Engineer: The target is a DUF72 domain-containing protein from Actinomycetota: MVATTASVTGAYVGTSGFSYPSWRGGFYPAEAKPKEFLERYAEALPSVELNNSFYRLPSEAQFESWAARTPTEFKFAVKMSRQITHGGRFDLIPTFCERTRILGERLGPIRLQFPENRQRDDGMLRLVLDSLDPELEYAFDLRHESWDSAPVPVRVNSVDADASFRYLRFRDPPYDDDALEALADRIRPLLAEGIRVYAYFKHEDEPSAPQYAKQLLELLR

The starting binder is a nanobody, numbered sequentially along its chain: QVQLQESGGGLVQAGGSLRLSCAASGRIFDSYVIGWFRQAPGKEREFVAAIILGDGSTNYADSVKGRFTISRDNAKNTVYLQMNSLKPEDTAVYYCAAADVNSDDGKYKYWGQGTQVTVSS

This is the structural model for those sequences.
């Protein structure tokens, strides 16, 4: 059966990661090889959250390969490197940002996840914000409660941002039809206002996450 | 569950070489990263090197670049750390660790027990 790319203007829905051999025989053909996974993923879904960049900054050649293997409209959300967010190497932010720009129009938001026990530090936040490329988009994943009132541009899982996009992560499977409809109800008003929405489902061994993503996109049509 | 077992540690003279092995068992996916960490007495554990299993890409701490090489043997489910031009500063307990790069907290969830490397001057 030929997979159909689901497309909704301003809705970039997908999964956390794509390279899962356990999705063969379901989301991927049974005989698909890992080197084929990105192209096949992109035939079905418009976006993916890349998290491997947390553990090492991908090479220029790797970013070029990802761009070449996906349609121009495809969006990569990219997790910022642990050396920066956890190791304090804020001097590496310009290099990280420059490397991600290789994706061009395919670059979605960069997600900055700080350690869960990192307490609010407005000096650090100012330094980070000053170091970020102002032409790119960022979502802040701040987990310690002391950050709850911090003035960040876009906070993961908040719809109250004063920004042209939102960044959502869906981490509580399973999602039945009613749960997916509820997610769609939250997203539709944003799309109607011209706000872009990036939304990513937690991976599972079964190919449930990409099916949730496809169903949500269908509901948003 | 993933289980990790390091081997290959020992005593070596400065300038020498040593190869550490990390044998992995259990459910290992291409999305996993295998990393090497080390901890010298009285110091915090520090990153050494990592390899992403799906694409073989590698990353190294600046202090070991050019001297250490991480690699894998897919047939044996084993990751290696080749350590050349060893210095006394490389003396530490070396741990291998594994994470799913797509996990929510980004932490290395599985750890080996460690293997001692001692570099004499």

Every structure and binding effect we discuss is predicted by computation rather than measured.

What happens with D100R and D104T in the binder's CDR3?

Analyst: Predicted binding is far weaker. In the parent sequence, Asp100 hydrogen-bonds to target His203, and Asp104 forms salt bridges with target Arg169 and Arg171. The mutant cannot be placed reliably. Removing acids and adding a positive charge near arginines is a plausible cause, though the edits are not separated.

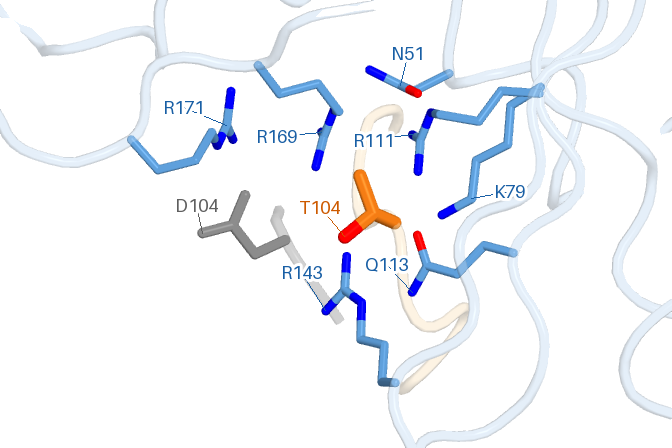
D104T laid onto the parent's pose near target Arg143, Arg169 and Arg171, with the old side chain gray, the new one orange and target residues blue. Only one of the repeated predictions is pictured each time, with dashes for its possible hydrogen bonds; a bond that most other predictions lack is treated as absent in the text.

Engineer: What about S31N in CDR1 with N59S in CDR2?

Analyst: This pair is expected to enhance affinity, and the mutant becomes the parent sequence. Asn31 rests against target Tyr20, as serine does. Ser59 keeps the hydrogen bond to the backbone of target Tyr55 but gives up contact with target Arg56, and binder Arg27 loses its salt bridge to target Asp205. These contacts don't explain the gain.

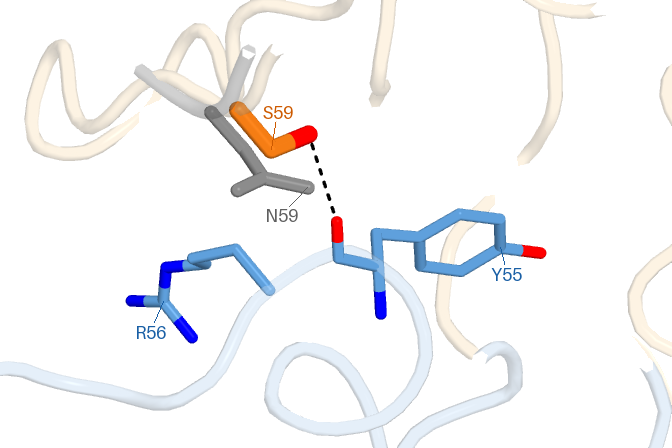
N59S beside target Tyr55 and Arg56.

Engineer: And I52E with S57K, both in CDR2?

Analyst: The predicted effect is strongly negative. The parent's Ile52 lies against target Asn52 and Arg56, and its Ser57 hydrogen-bonds to that arginine. No dependable complex emerges for the mutant. Glutamate may sacrifice nonpolar packing, while lysine may repel the arginine.

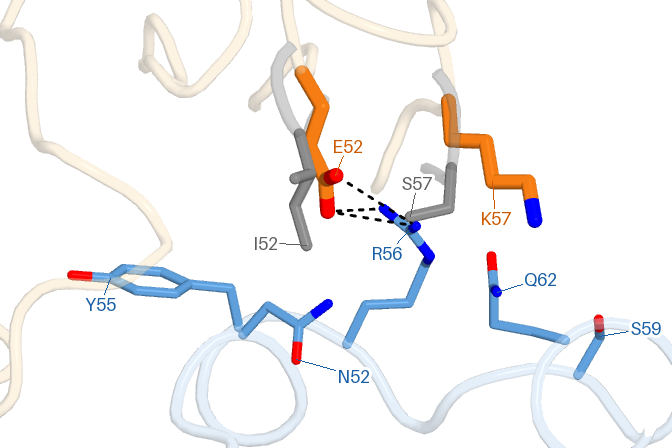
I52E and S57K near target Asn52, Tyr55 and Arg56.

Engineer: How does I52Y do alone?

Analyst: It is predicted to diminish binding sharply, leaving the binder's placement uncertain. This time the loss belongs to position 52. The space beside target Asn52 and Arg56 probably suits a compact aliphatic side chain better than a large aromatic ring.

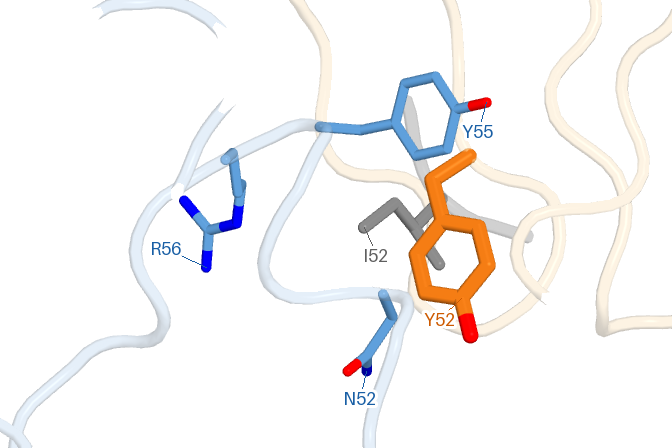
I52Y with target Asn52, Tyr55 and Arg56.

Engineer: What does D100E do in CDR3?

Analyst: Predicted binding is stronger, so Glu100 joins the parent sequence. It keeps the charge and the hydrogen bond to target His203 while adding a methylene. Nearby, binder Ala99 gains contact with target Tyr55, and target Arg171 gains a backbone hydrogen bond from binder Asn102 and packing from binder Asp104. The extra reach may let the loop settle more closely.

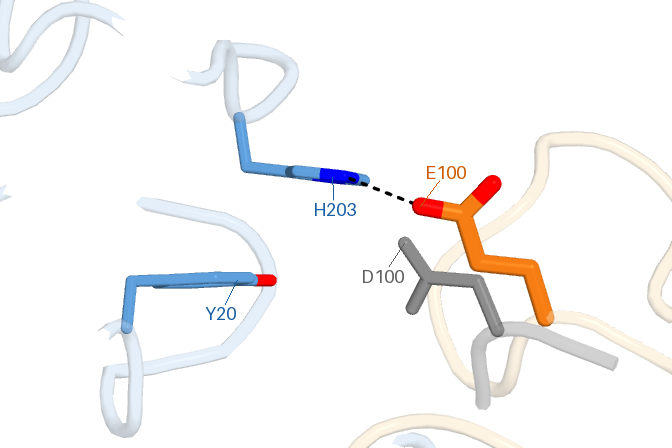
D100E near target Tyr20 and His203.

Engineer: Suppose we combine F29D in CDR1 with V101I in CDR3?

Analyst: That is predicted to boost binding, and both edits carry forward. Neither the parent's Phe29 nor the new Asp29 touches the target consistently. Ile101 meets the same target residues as valine: Asn51, Asn52 and Tyr55. Its extra carbon may fill that space better, but the gain cannot be assigned to either edit alone.

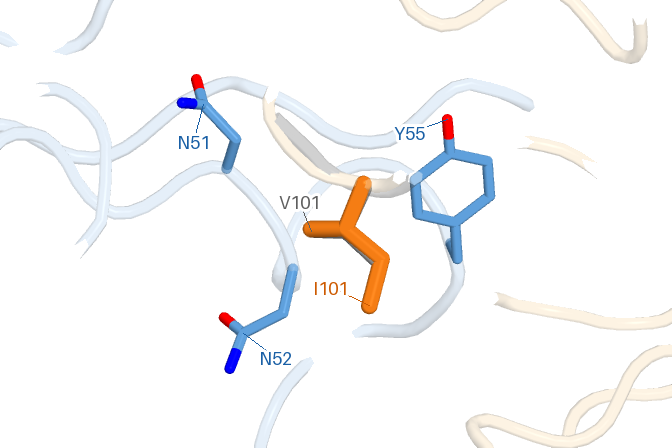
V101I among target Asn51, Asn52 and Tyr55.

Engineer: How about S57D in CDR2 and N102H in CDR3?

Analyst: They are expected to reduce affinity, so neither stays. Asp57 trades a hydrogen bond with target Arg56 for a salt bridge. His102 touches more of the target, including Gly17, and still hydrogen-bonds to target Asn51, but lacks asparagine's hydrogen bond to target Tyr20. Precise polar geometry may matter more here than added contact.

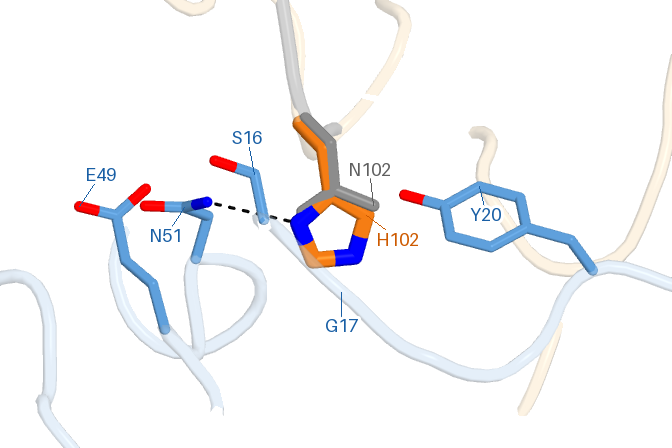
N102H near target Ser16, Gly17, Tyr20 and Asn51.

Engineer: What follows from N31S in CDR1 with I52P in CDR2?

Analyst: Predicted binding is much weaker, with no trustworthy bound arrangement. In the parent sequence, Asn31 now hydrogen-bonds to the backbone of target Ser19, and Ile52 sits against target Tyr55 and Arg56. Since the starting design accommodates Ser31, proline is the likelier cause: it restricts the backbone and could distort CDR2.

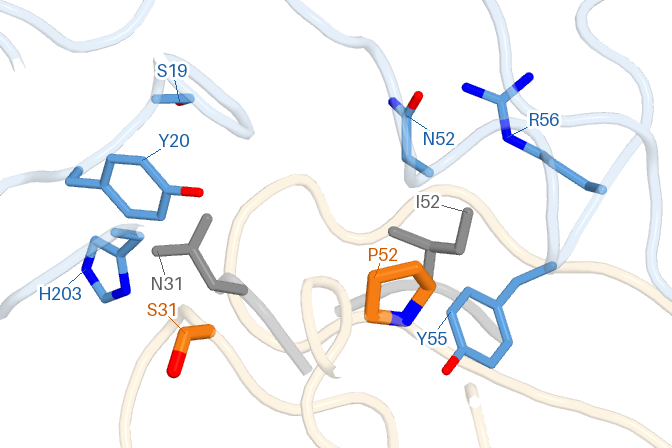
N31S and I52P with target Ser19, Tyr20, Tyr55 and Arg56.

Engineer: And the neighbouring CDR3 edits N102D and S103T?

Analyst: Their predicted effect is heavily negative. Asp102 retains hydrogen bonds to target Tyr20 and Asn51, but its backbone bond to target Arg171 disappears, as does the one from binder Gly106 to target Tyr55. Position 103 only grazes the target, at Arg169 and Arg171 before and Tyr55 and Lys79 after. The new charge or threonine's branching may shift the loop.

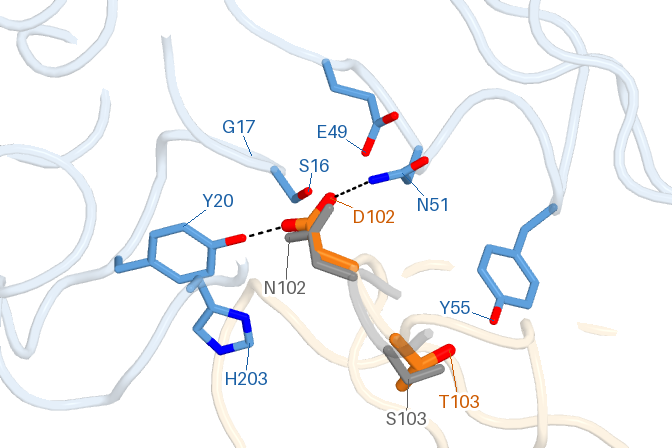
N102D and S103T near target Tyr20, Glu49, Asn51 and Tyr55.

Engineer: What about R27W in CDR1 with D104Y in CDR3?

Analyst: The pair is expected to reduce affinity greatly. The parent's Arg27 again pairs with target Asp205, while its Asp104 forms salt bridges with target Arg143, Arg169 and Arg171. The mutant's contacts are too uncertain to describe, but neutral aromatics cannot supply either charge, which probably accounts for the loss.

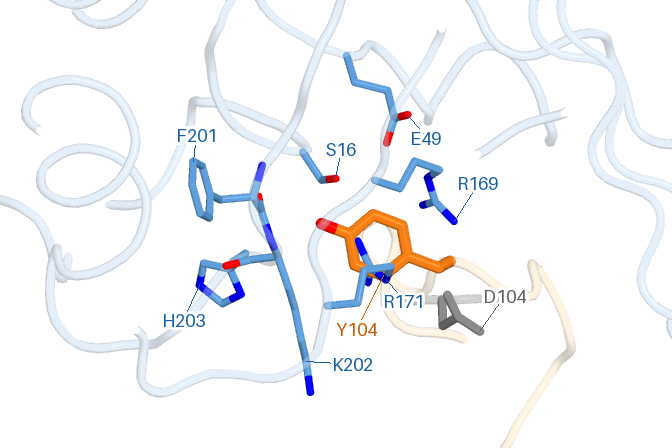
D104Y laid onto the parent's pose near target Arg169, Arg171 and His203.

Engineer: How does R27M fare with S59R in CDR2?

Analyst: Predicted binding is weaker, and the parent sequence stands. Met27 loses the salt bridge to target Asp205 and finds no lasting partner. Arg59 keeps serine's contacts with target Tyr55 and Arg56 and adds packing and a hydrogen bond with target Gln83. Binder Asp104 also loses its packing against target Arg171. The losses apparently outweigh the new contact.

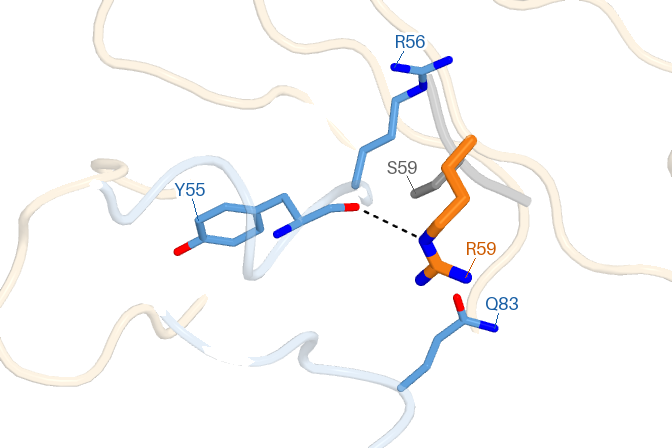
S59R beside target Tyr55, Arg56 and Gln83.

Engineer: What if CDR3 takes A99F and N102F?

Analyst: That is predicted to diminish binding severely, and the mutant has no reliable position on the target. The parent's small Ala99 touches target Tyr55, while its Asn102 hydrogen-bonds to target Tyr20 and Asn51. Phenylalanine cannot make those side-chain bonds, and either ring could crowd the interface.

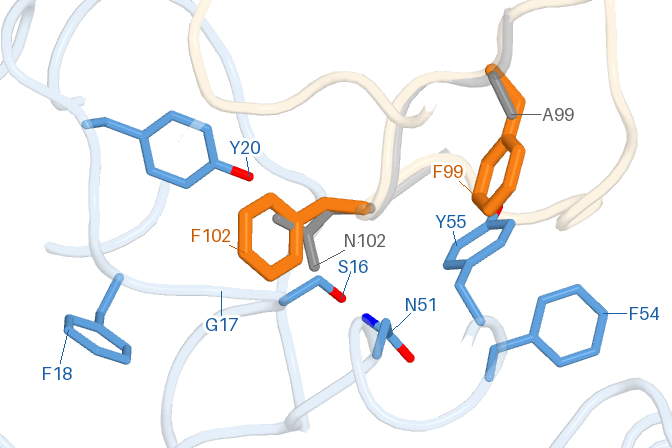
A99F and N102F laid onto the parent's pose near target Tyr20, Asn51 and Tyr55.

Engineer: And I52D in CDR2 with S103A in CDR3?

Analyst: Predicted binding is far weaker. Asp52 forms a salt bridge with target Arg56 but gives up isoleucine's packing against that residue and target Tyr55. Ala103 loses serine's faint contacts, and binder Asn102 loses its backbone bond to target Arg171. Charge pairing seems a poor substitute for nonpolar contact at 52, though S103A may contribute.

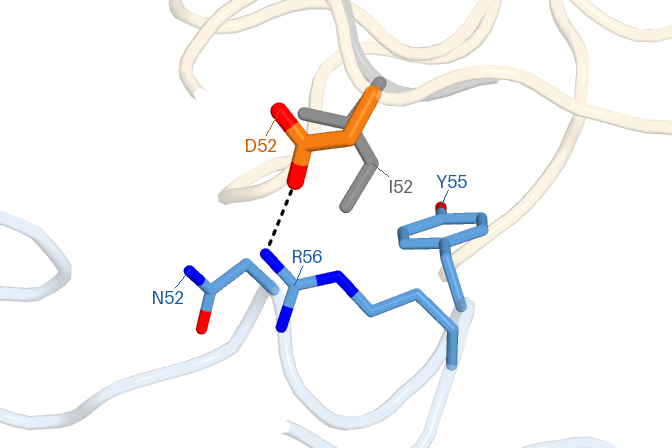
I52D near target Asn52, Tyr55 and Arg56.

Engineer: What does I101L do by itself in CDR3?

Analyst: The predicted effect is large and negative. Leu101 still touches target Asn52 and Tyr55, but no longer Asn51. Packing also disappears between binder Ile52 and target Tyr55, and between binder Asp104 and target Arg171. Valine and isoleucine both branch at the beta carbon, whereas leucine branches farther out, so shape appears to matter beyond hydrophobicity.

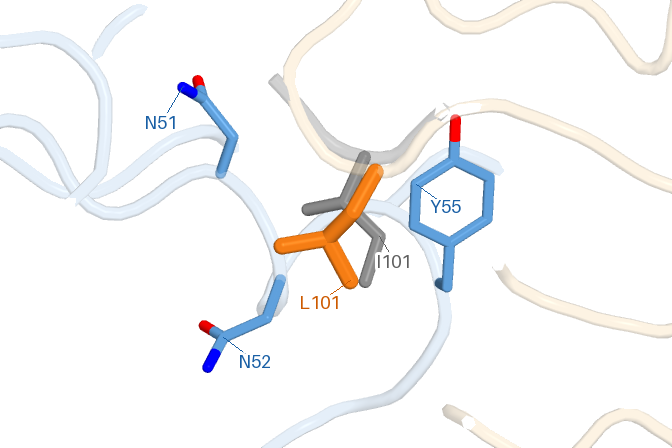
I101L among target Asn51, Asn52 and Tyr55.

Engineer: How about R27Y in CDR1 with D104Y in CDR3?

Analyst: This mutant is expected to reduce affinity drastically, and its binding mode is unresolved. Tyrosine can hydrogen-bond, but it cannot reproduce Arg27's salt bridge to target Asp205 or Asp104's pairing with the target's arginines. Lost charge and added bulk are both plausible causes.

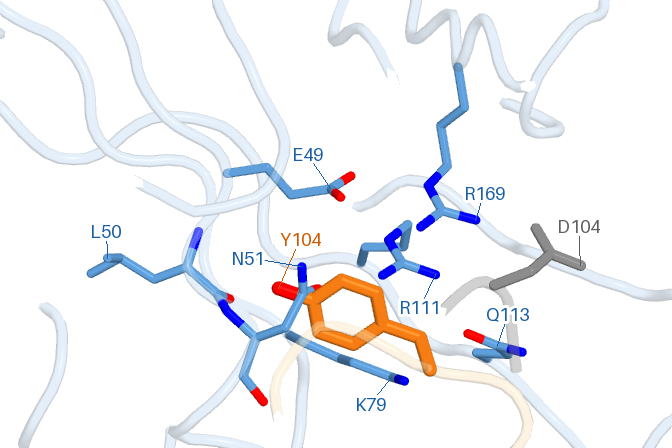
D104Y laid onto the parent's pose near target Lys79, Arg111, Gln113 and Arg169.

Engineer: And I52N in CDR2 with D104W in CDR3?

Analyst: Predicted binding is much weaker, with no credible complex to inspect. Asparagine puts a polar amide where Ile52 lies against target Tyr55 and Arg56. Tryptophan puts a bulky neutral ring where Asp104 meets the target's arginines. Either could be damaging, and neither is kept.

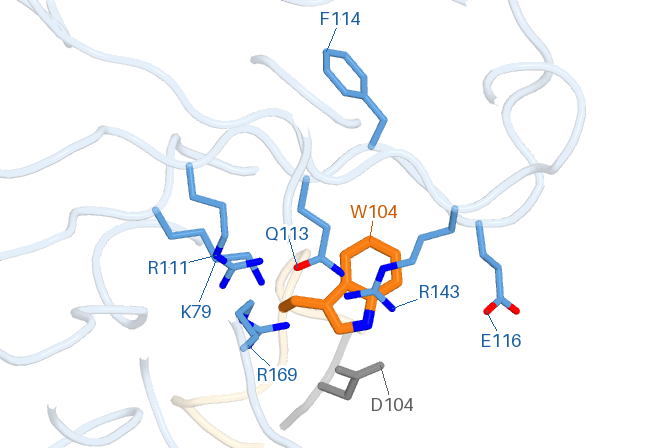
D104W laid onto the parent's pose near target Gln113, Arg143 and Arg169.

Engineer: Which design comes out best overall?

Analyst: The one carrying F29D, S31N, N59S, D100E and V101I. Its predicted binding is far stronger than the starting design's, and its interface is modelled with confidence.

Its sequence is: QVQLQESGGGLVQAGGSLRLSCAASGRIDDNYVIGWFRQAPGKEREFVAAIILGDGSTSYADSVKGRFTISRDNAKNTVYLQMNSLKPEDTAVYYCAAAEINSDDGKYKYWGQGTQVTVSS

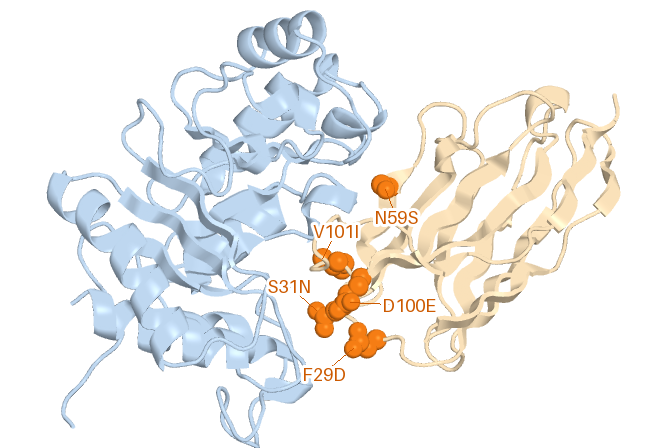
The final complex, with the target pale blue, the binder pale orange and side chains that differ from the start as orange spheres.

Engineer: So what does this target want from a binder?

Analyst: The predictions favor a closely fitted CDR3. Binder Asp104 supplies a small acid for target Arg143, Arg169 and Arg171. Every mutant replacing it fares far worse, although each carries another edit. Binder Asn102 offers a neutral amide to target Tyr20 and Asn51. Position 101 suits a beta-branched hydrophobic residue, and position 100 does better with glutamate than aspartate, perhaps by positioning the loop.

Target Tyr55 and Arg56 form another anchor. Binder Ile52 lies against both, and Val33, Ala99, Ile101 and Tyr108 from the binder gather around the tyrosine. Small polar side chains at binder positions 57 and 59 add hydrogen bonds. Complementary charges complete the modelled interface: binder Arg27, Asp55, Asp62 and Lys107 pair with target Asp205, Arg56, Arg89 and Glu116, respectively.

The clearest things to avoid are tyrosine at binder position 52 and leucine at 101. Paired edits also argue against polar residues or proline at 52, aromatics at 99, 102 and 104, and removing the charge at 27. At contact positions, the predictions favor small adjustments in length that preserve charge, branching and hydrogen bonds.